# Side-chain preferences of a minibinder against the Lon proteolytic domain

The target is the proteolytic domain of Lon protease from Endomicrobium trichonymphae.

Target sequence: ENDVGVATGLAWTEVGGETLTIEVNKMGGKNSLVLTGKLGDVMKESAQAALTYVRSSSQKLKIDENMFSNTDFHVHVPEGAVPKDGPSAGIALATALASVCMNKPIKKKIAMTGEVTLRGRVLSIGGLKEKVLAAYREGITMILFPESNKKDLVDIPEDVIKKLQMIPVSHMDEVISLTIER

Starting binder sequence: MTEEERRSLREMAQNIYEFLVDLYGLSPEFQERLARAVEEYLEELRSPEEFSEFKKRIFRIARELKAEQERQ

A model of the two together, with the target as the first chain:
């Protein structure tokens, strides 16, 4: 079943690519953001950028803007090998946060990778091949990845590419439109 | 392209359409214009690989429609 606040990110570590299940919940509070699991400064910055995007897009996404000042967010990112490529879970964090704020579930079997800016732009990542192979092994059927990484598709075996729907994205609006149920 | 694949692409296109209508607050006139564009380009798809370009076109058209709506 599709879940609210549960997104599948992709990481590239010293042991190869892996999927990351990112879980977000909200609760009554005073505008705090708590992260558990993978706690590096880069991940914390990515979560802040993702929240900023969602909060600044609240009118467009039909989210009550006043909700943020009365809400705490808890983001869980699985502990595991340290990612090599910095903030590539950004769009997954933003998608999970948006899902929780909109109270709309995220579709299953979609994985995503990309850095997110404060304004929702999707930036390039490293290790696309490794990430795609990991997603494929886990039964993912659709992968959202940065438009600027299209050049890296040549490194991925064609028999894998043909079994996946690879969708380049450049902005979180595109990501949300493809992943969050209405 | 199989019927199942076409059904899946149509579902995704519908989700994109509804999202953009809400995102931009399109009036009924502009909703109808976006819907026609979605249907036209969806009919042109020959394979799932072409969906990426379809998505880009629909997002571009929606932005242009929003800009036109704001000038009225």

Every structure and outcome described here is a prediction, and none rests on a binding measurement.

## Polar residues of the first helix

The first variant makes the swap N15Q in helix 1 of the starting binder, which serves as the template. The original asparagine only grazes target K107, S177 and R182. The result is a large predicted loss, and the variant cannot be placed on the target with confidence. Since glutamine keeps the amide and adds a methylene, the position may need its polar group close to the helix.

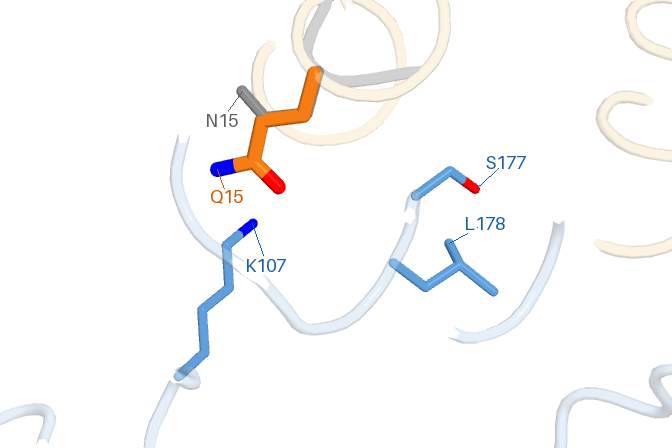
N15Q overlaid on the template's pose, with the old side chain in gray, the new one in orange and target K107, S177 and L178 in blue. Only one of the repeated predictions is pictured each time, with dashes for its possible hydrogen bonds; a bond that most other predictions lack is treated as absent in the text.

D22Q replaces a helix 1 aspartate that rests against target K62 and forms a salt bridge with target R182. This variant underperforms markedly in silico and has no reliable binding geometry. A neutral amide cannot form the salt bridge, so the charge probably matters between these basic side chains.

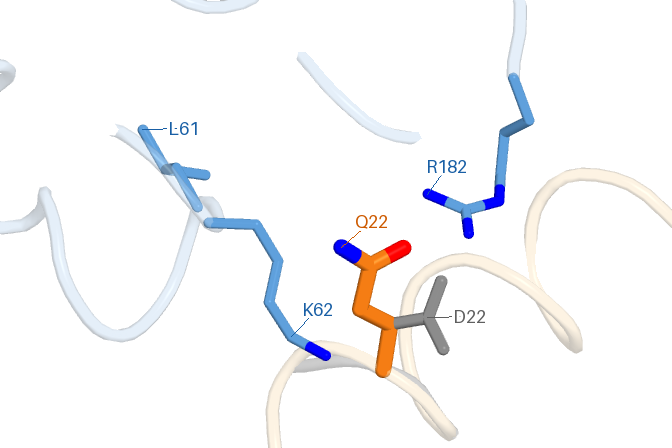
D22Q overlaid on the template's pose, beside target L61, K62 and R182.

## The face formed by the first and third helices

In E18L/D22A/P48S/F59M, the salt-bridging D22 changes along with binder E18 and P48, which skim target R182 and Q165 respectively, and F59 of helix 3, which lies against target D173 and E174. The combination is computed to be strongly unfavorable. Its contacts are uncertain; losing the aspartate could suffice, although the other swaps may contribute.

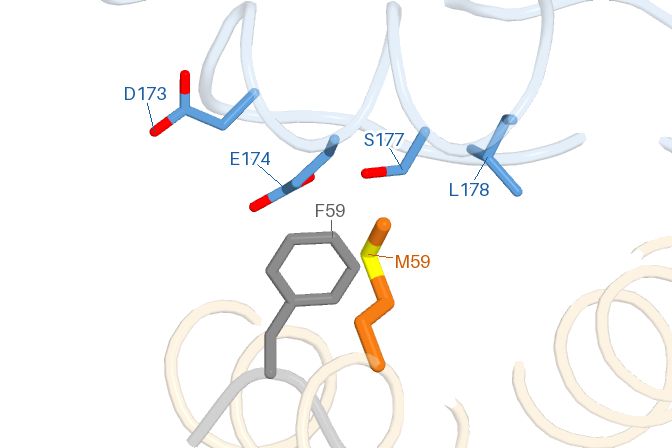
F59M with target D173, E174, S177 and L178.

L9Y/D22G/P48I/F59W revisits three of those positions and adds binder L9, a helix 1 residue in marginal contact with target Q165. A predicted loss follows, with no dependable placement. Glycine removes the salt bridge and tends to destabilize helices, while tryptophan demands more room, but their effects cannot be separated.

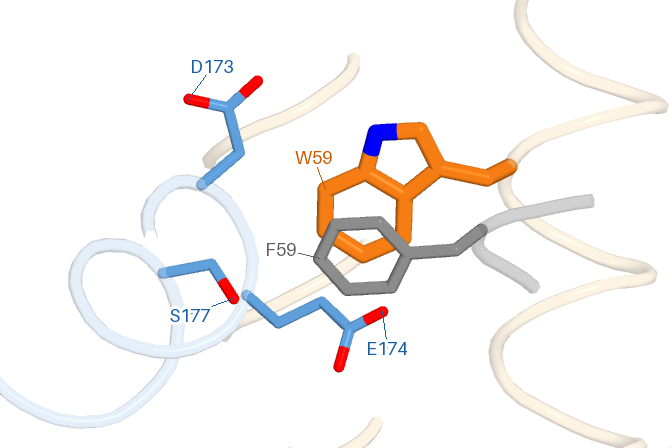
F59W with target D173, E174 and S177.

D22T/L23N/K56E/F59W again alters binder D22 and F59, together with L23, which leans on target K60 and D173, and K56, which pairs with target E147 near target K150. The variant underperforms by a wide margin in silico, leaving its interface unresolved. Among several plausible causes, glutamate at 56 would turn attraction to target E147 into repulsion.

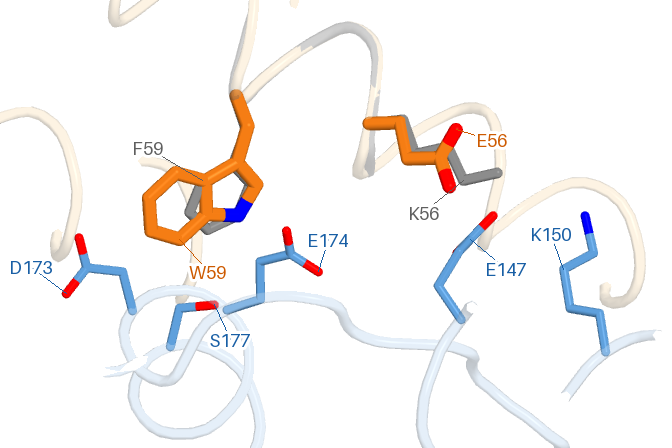
F59W and K56E superposed on the template's pose, with target E147, K150, D173, E174 and S177.

L9K/E18Q/K56R/F59N combines swaps at two lightly engaged helix 1 positions with swaps at the helix 3 residues facing target E147, D173 and E174. The predicted loss is large, and no trustworthy arrangement emerges. Keeping a positive charge at 56 is evidently not enough in this combination, which also gives up the broad ring of binder F59.

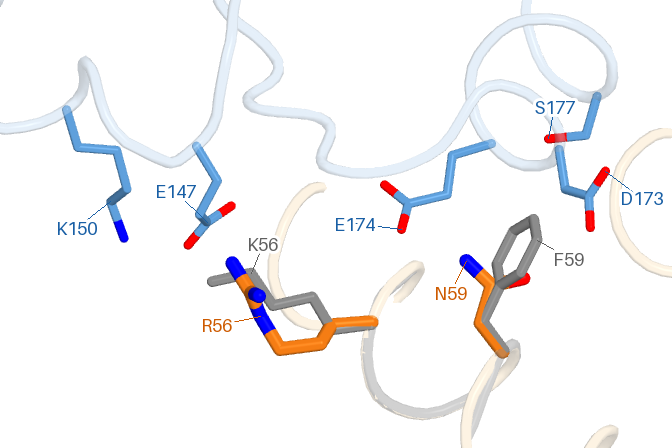
F59N and K56R superposed on the template's pose, with target E147, K150, D173, E174 and S177.

E18N changes only the binder glutamate that brushes target R182. It is computed to be highly unfavorable, and the binder's position becomes uncertain. So faint an original contact does not explain the result.

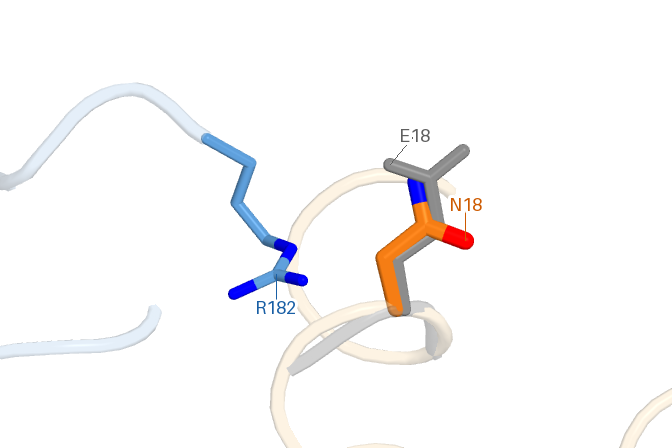
E18N laid over the template's pose, next to target R182.

N15Y/I16V/L23F/F51Q alters binder N15, near target S177, and L23, against target K60 and D173, as well as I16 and F51, which meet target L178 from helices 1 and 3. It brings a large predicted loss without a credible docked structure. Reduced hydrophobic cover of target L178 and crowding by the new rings are both possible causes.

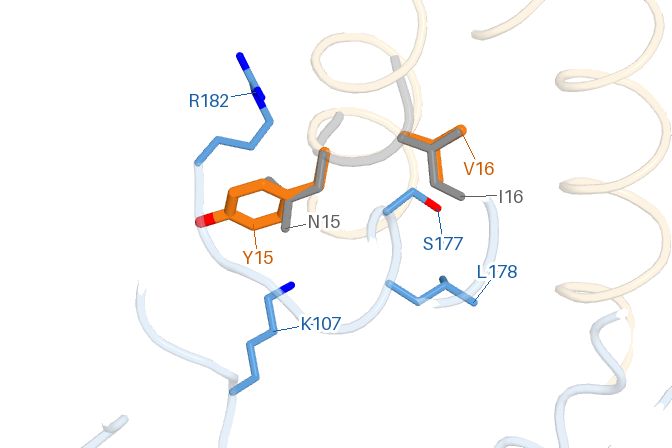
N15Y and I16V laid over the template's pose, with target K107, S177, L178 and R182.

F19N replaces the helix 1 phenylalanine that spreads across target L61, D173, I176 and S177. In silico, the variant greatly underperforms the template and cannot be positioned reliably. A small polar amide presumably cannot cover the partly hydrophobic surface that the ring occupies.

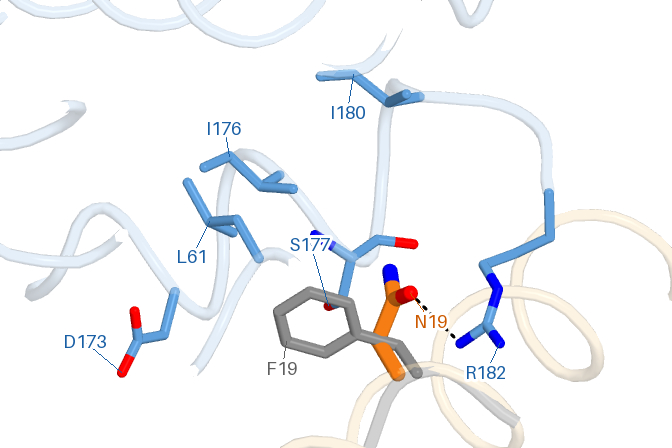
F19N among target L61, D173, I176, S177, I180 and R182.

## The third helix and the rim of the interface

K66E reverses the charge of a helix 3 residue that has no persistent contact with the target. The swap yields a predicted gain and is carried forward into the template. The glutamate makes no lasting contact either, so any explanation, such as altered overall charge or helix stability, is conjecture.

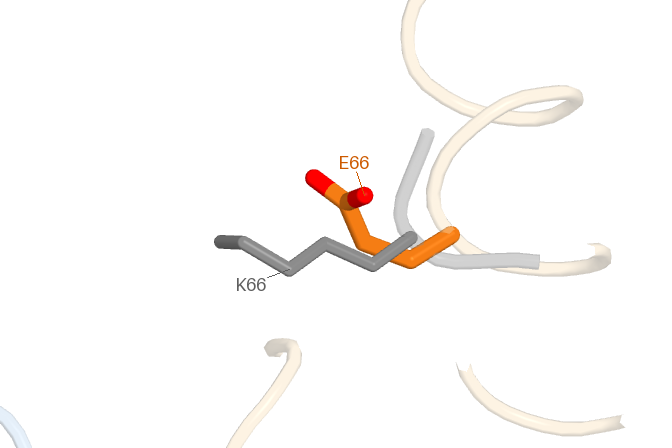
K66E, with no target residue near enough to be drawn.

K55R concerns a helix 3 lysine that lies along target I167, hydrogen-bonds to the backbone of target P168 and forms a salt bridge with target E174. The swap is computed to be very unfavorable, and its contacts cannot be assigned. Because the charge is retained, the longer reach or different hydrogen-bonding geometry of arginine may be responsible.

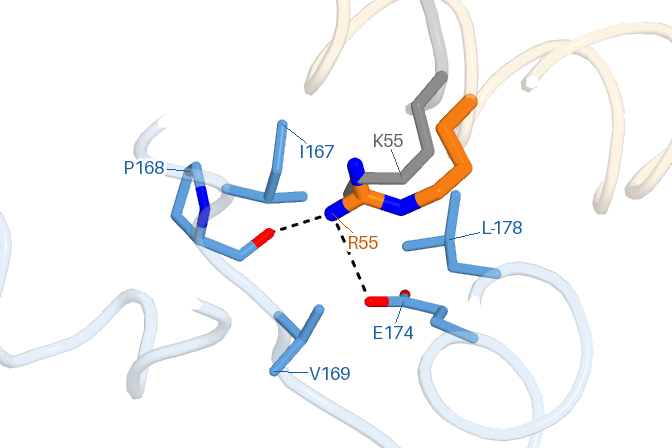
K55R with target I167, P168, V169, E174 and L178.

E18Y returns to the binder glutamate at the fringe of target R182. The prediction is essentially unchanged, and the template keeps E18. The tyrosine settles against target R182, while binder M12 loses a contact with target L178, so the two effects may cancel. A negative charge at 18 appears dispensable.

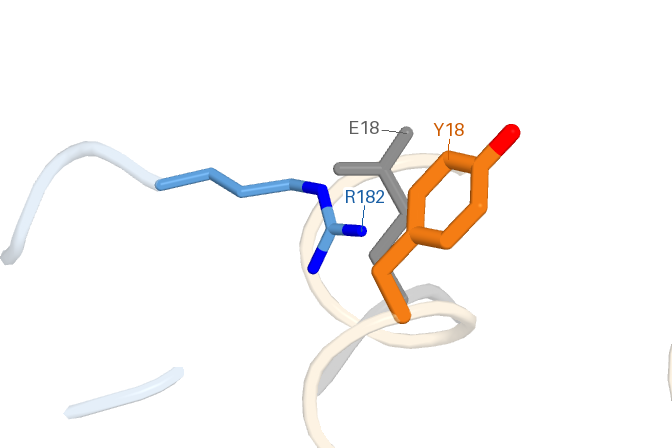
E18Y beside target R182.

K55F puts an aromatic ring in place of the binder lysine that engages target I167, P168 and E174. This variant outperforms the template in silico and succeeds it, retaining K66E. The salt bridge and hydrogen bond disappear, and the ring rests on target I167, E174 and L178. Binder K56 takes over the backbone bond to target P168 and no longer sits close to the like charge of target K150. Binder S52 shifts from target P168 to I167, binder I16 gains target S177, and binder M12 loses target L178. Covering the hydrophobic patch probably outweighs the lost salt bridge, especially as a neighbor supplies the hydrogen bond.

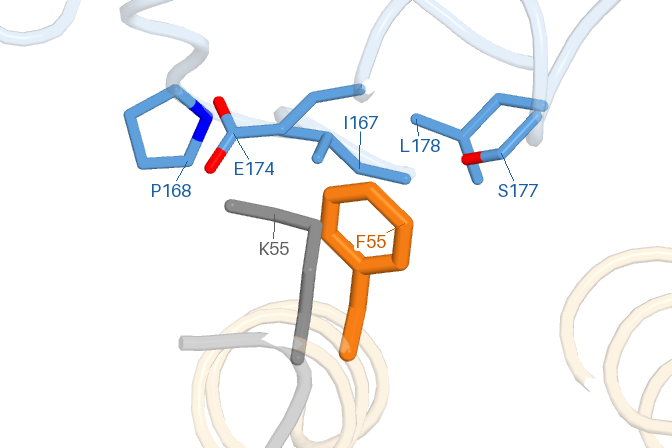
K55F with target I167, P168, E174, S177 and L178.

## The hydrophobic center and its borders

E18D/F19L/F51Y/F55L changes the peripheral E18 and three binder phenylalanines. In this template F19 meets target D173, I176, S177 and R182, F51 meets target I167, and F55 covers target I167, E174 and L178. The outcome is a large predicted loss with no well-defined complex. Leucine may be too small to replace the rings at 19 and 55, although neither swap is tested alone.

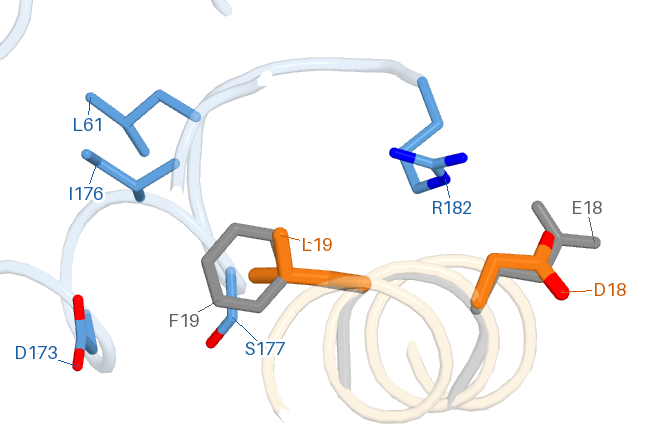
F19L and E18D overlaid on the template's pose, with target L61, D173, I176, S177 and R182.

N15D/I16L/E18A/F51P again changes binder E18 and F51, along with I16, which contacts target S177 and L178, and N15, which now hydrogen-bonds to the target backbone at S177, I180 and R182. The set is computed to be strongly unfavorable, and its placement is doubtful. An aspartate side chain cannot donate hydrogen bonds as asparagine does, and proline may distort helix 3; either could contribute.

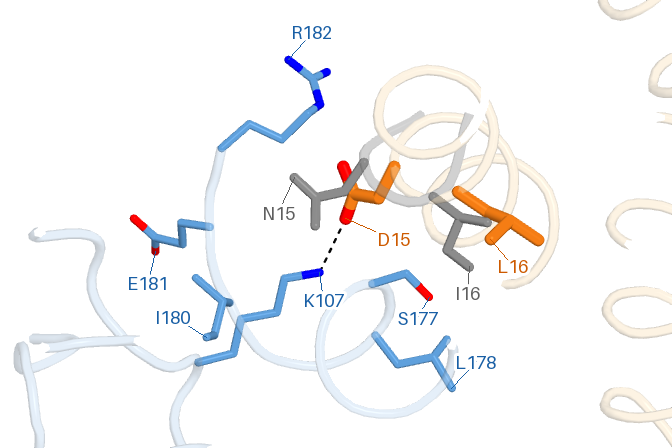
N15D and I16L with target K107, S177, L178, I180, E181 and R182.

S8N/M12L/E18G/Y41H involves binder M12, which sits against target M142, and E18, at the edge of target R182. Binder S8 in helix 1 and Y41 in helix 2 have no consistent target partner. The variant gives a predicted gain, and all four swaps enter the template. L12 keeps target M142 and adds target K107, G18 stays marginal, and N8 and H41 remain unengaged. Binder K56 also closes against target P168, while binder F51 loses its contact with target I167. A better fit at 12 is a plausible reason, but no single swap can be credited.

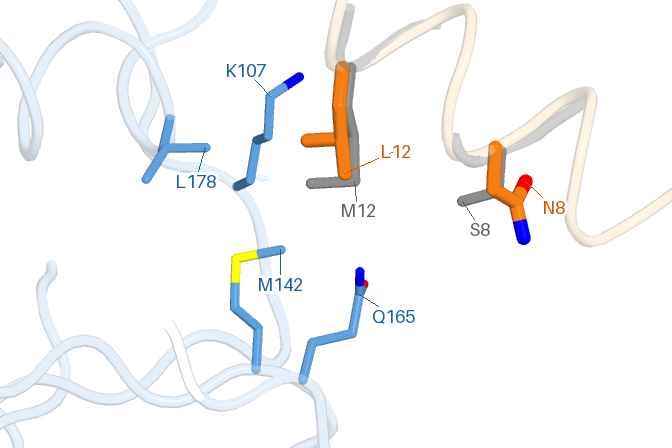
M12L and S8N with target K107, M142, Q165 and L178.

L9V/L23P/K56Y/F59H alters binder L9, near target Q165, and L23, on target K60 and D173. It also replaces K56, now bonded to target E147, E174 and the P168 backbone, and F59, which covers target D173, E174 and S177. The variant underperforms severely in silico, with no interface that can be trusted. Proline in helix 1 and removal of the lysine's salt bridges are likely, though unseparated, liabilities.

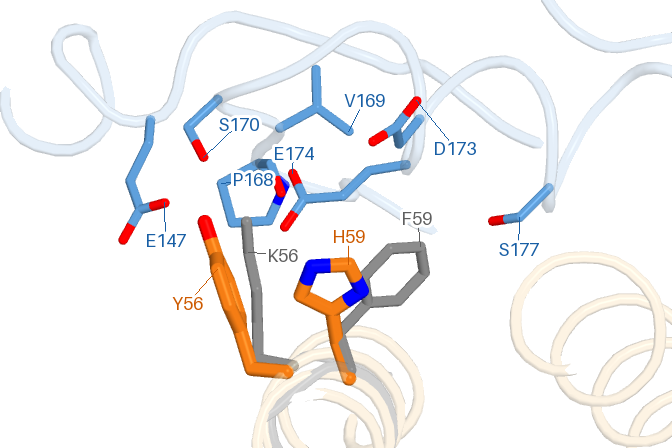
K56Y and F59H overlaid on the template's pose, with target E147, P168, V169, S170, D173, E174 and S177.

S52G removes the small helix 3 side chain that abuts target I167. The swap produces a predicted loss, and the template keeps its serine. Glycine only grazes target M166 and I167, although binder P48 gains a contact with target Q165. Looser packing against this target strand, or a more flexible helix, could account for the difference.

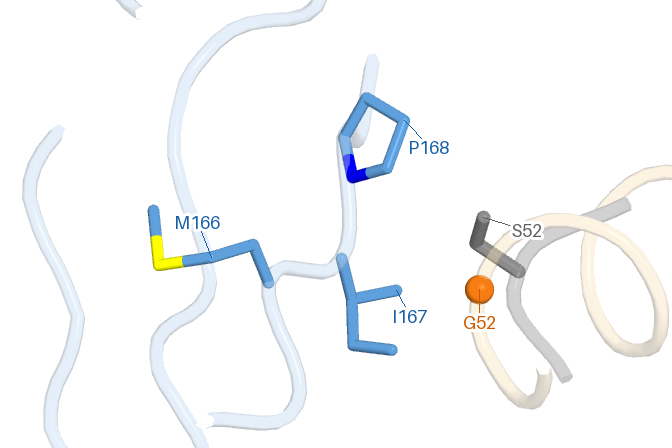
S52G with target M166, I167 and P168.

## The interface as a whole

The best design is S8N/M12L/E18G/Y41H/K55F/K66E, which far outperforms the starting binder in silico and has a confidently predicted interface.

Final binder sequence: MTEEERRNLRELAQNIYGFLVDLYGLSPEFQERLARAVEEHLEELRSPEEFSEFFKRIFRIARELEAEQERQ

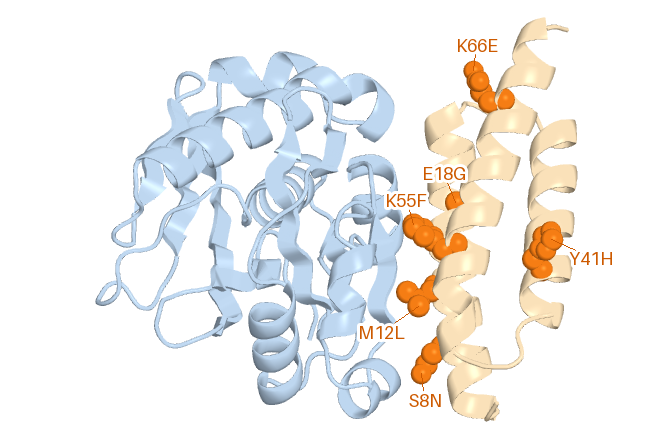
The whole final complex, with the target in pale blue, the binder in pale orange and side chains that differ from the start as orange spheres.

The predictions favor a binder whose first and third helices meet the target helix spanning D173 to L178, with further contacts on the adjacent strands and loops. On binder helix 1, single swaps support a short amide at 15 for bonding to the target backbone, a large hydrophobic ring at 19 over target I176, and an acid at 22 between target K62 and R182. Aliphatic residues at 12, 16 and 23 complete this face, though the evidence for them comes only from modelled contacts and combined swaps.

On binder helix 3, the predictions favor phenylalanine at 55 over target I167 and L178, and serine rather than glycine at 52. Lysine at 56, reaching target E147, E174 and P168, and phenylalanine at 59 also carry the modelled interface, although neither is varied alone. Away from the contact surface, glutamate is preferred to lysine at 66.

The changes the predictions most clearly disfavor are lengthening the amide at binder position 15, making 19 small and polar, neutralizing 22 and placing arginine at 55. Prolines in the contacting helices appear only in variants with large predicted losses. Lightly engaged positions also call for care, since 18 accepts tyrosine, and glycine in combination, but not asparagine.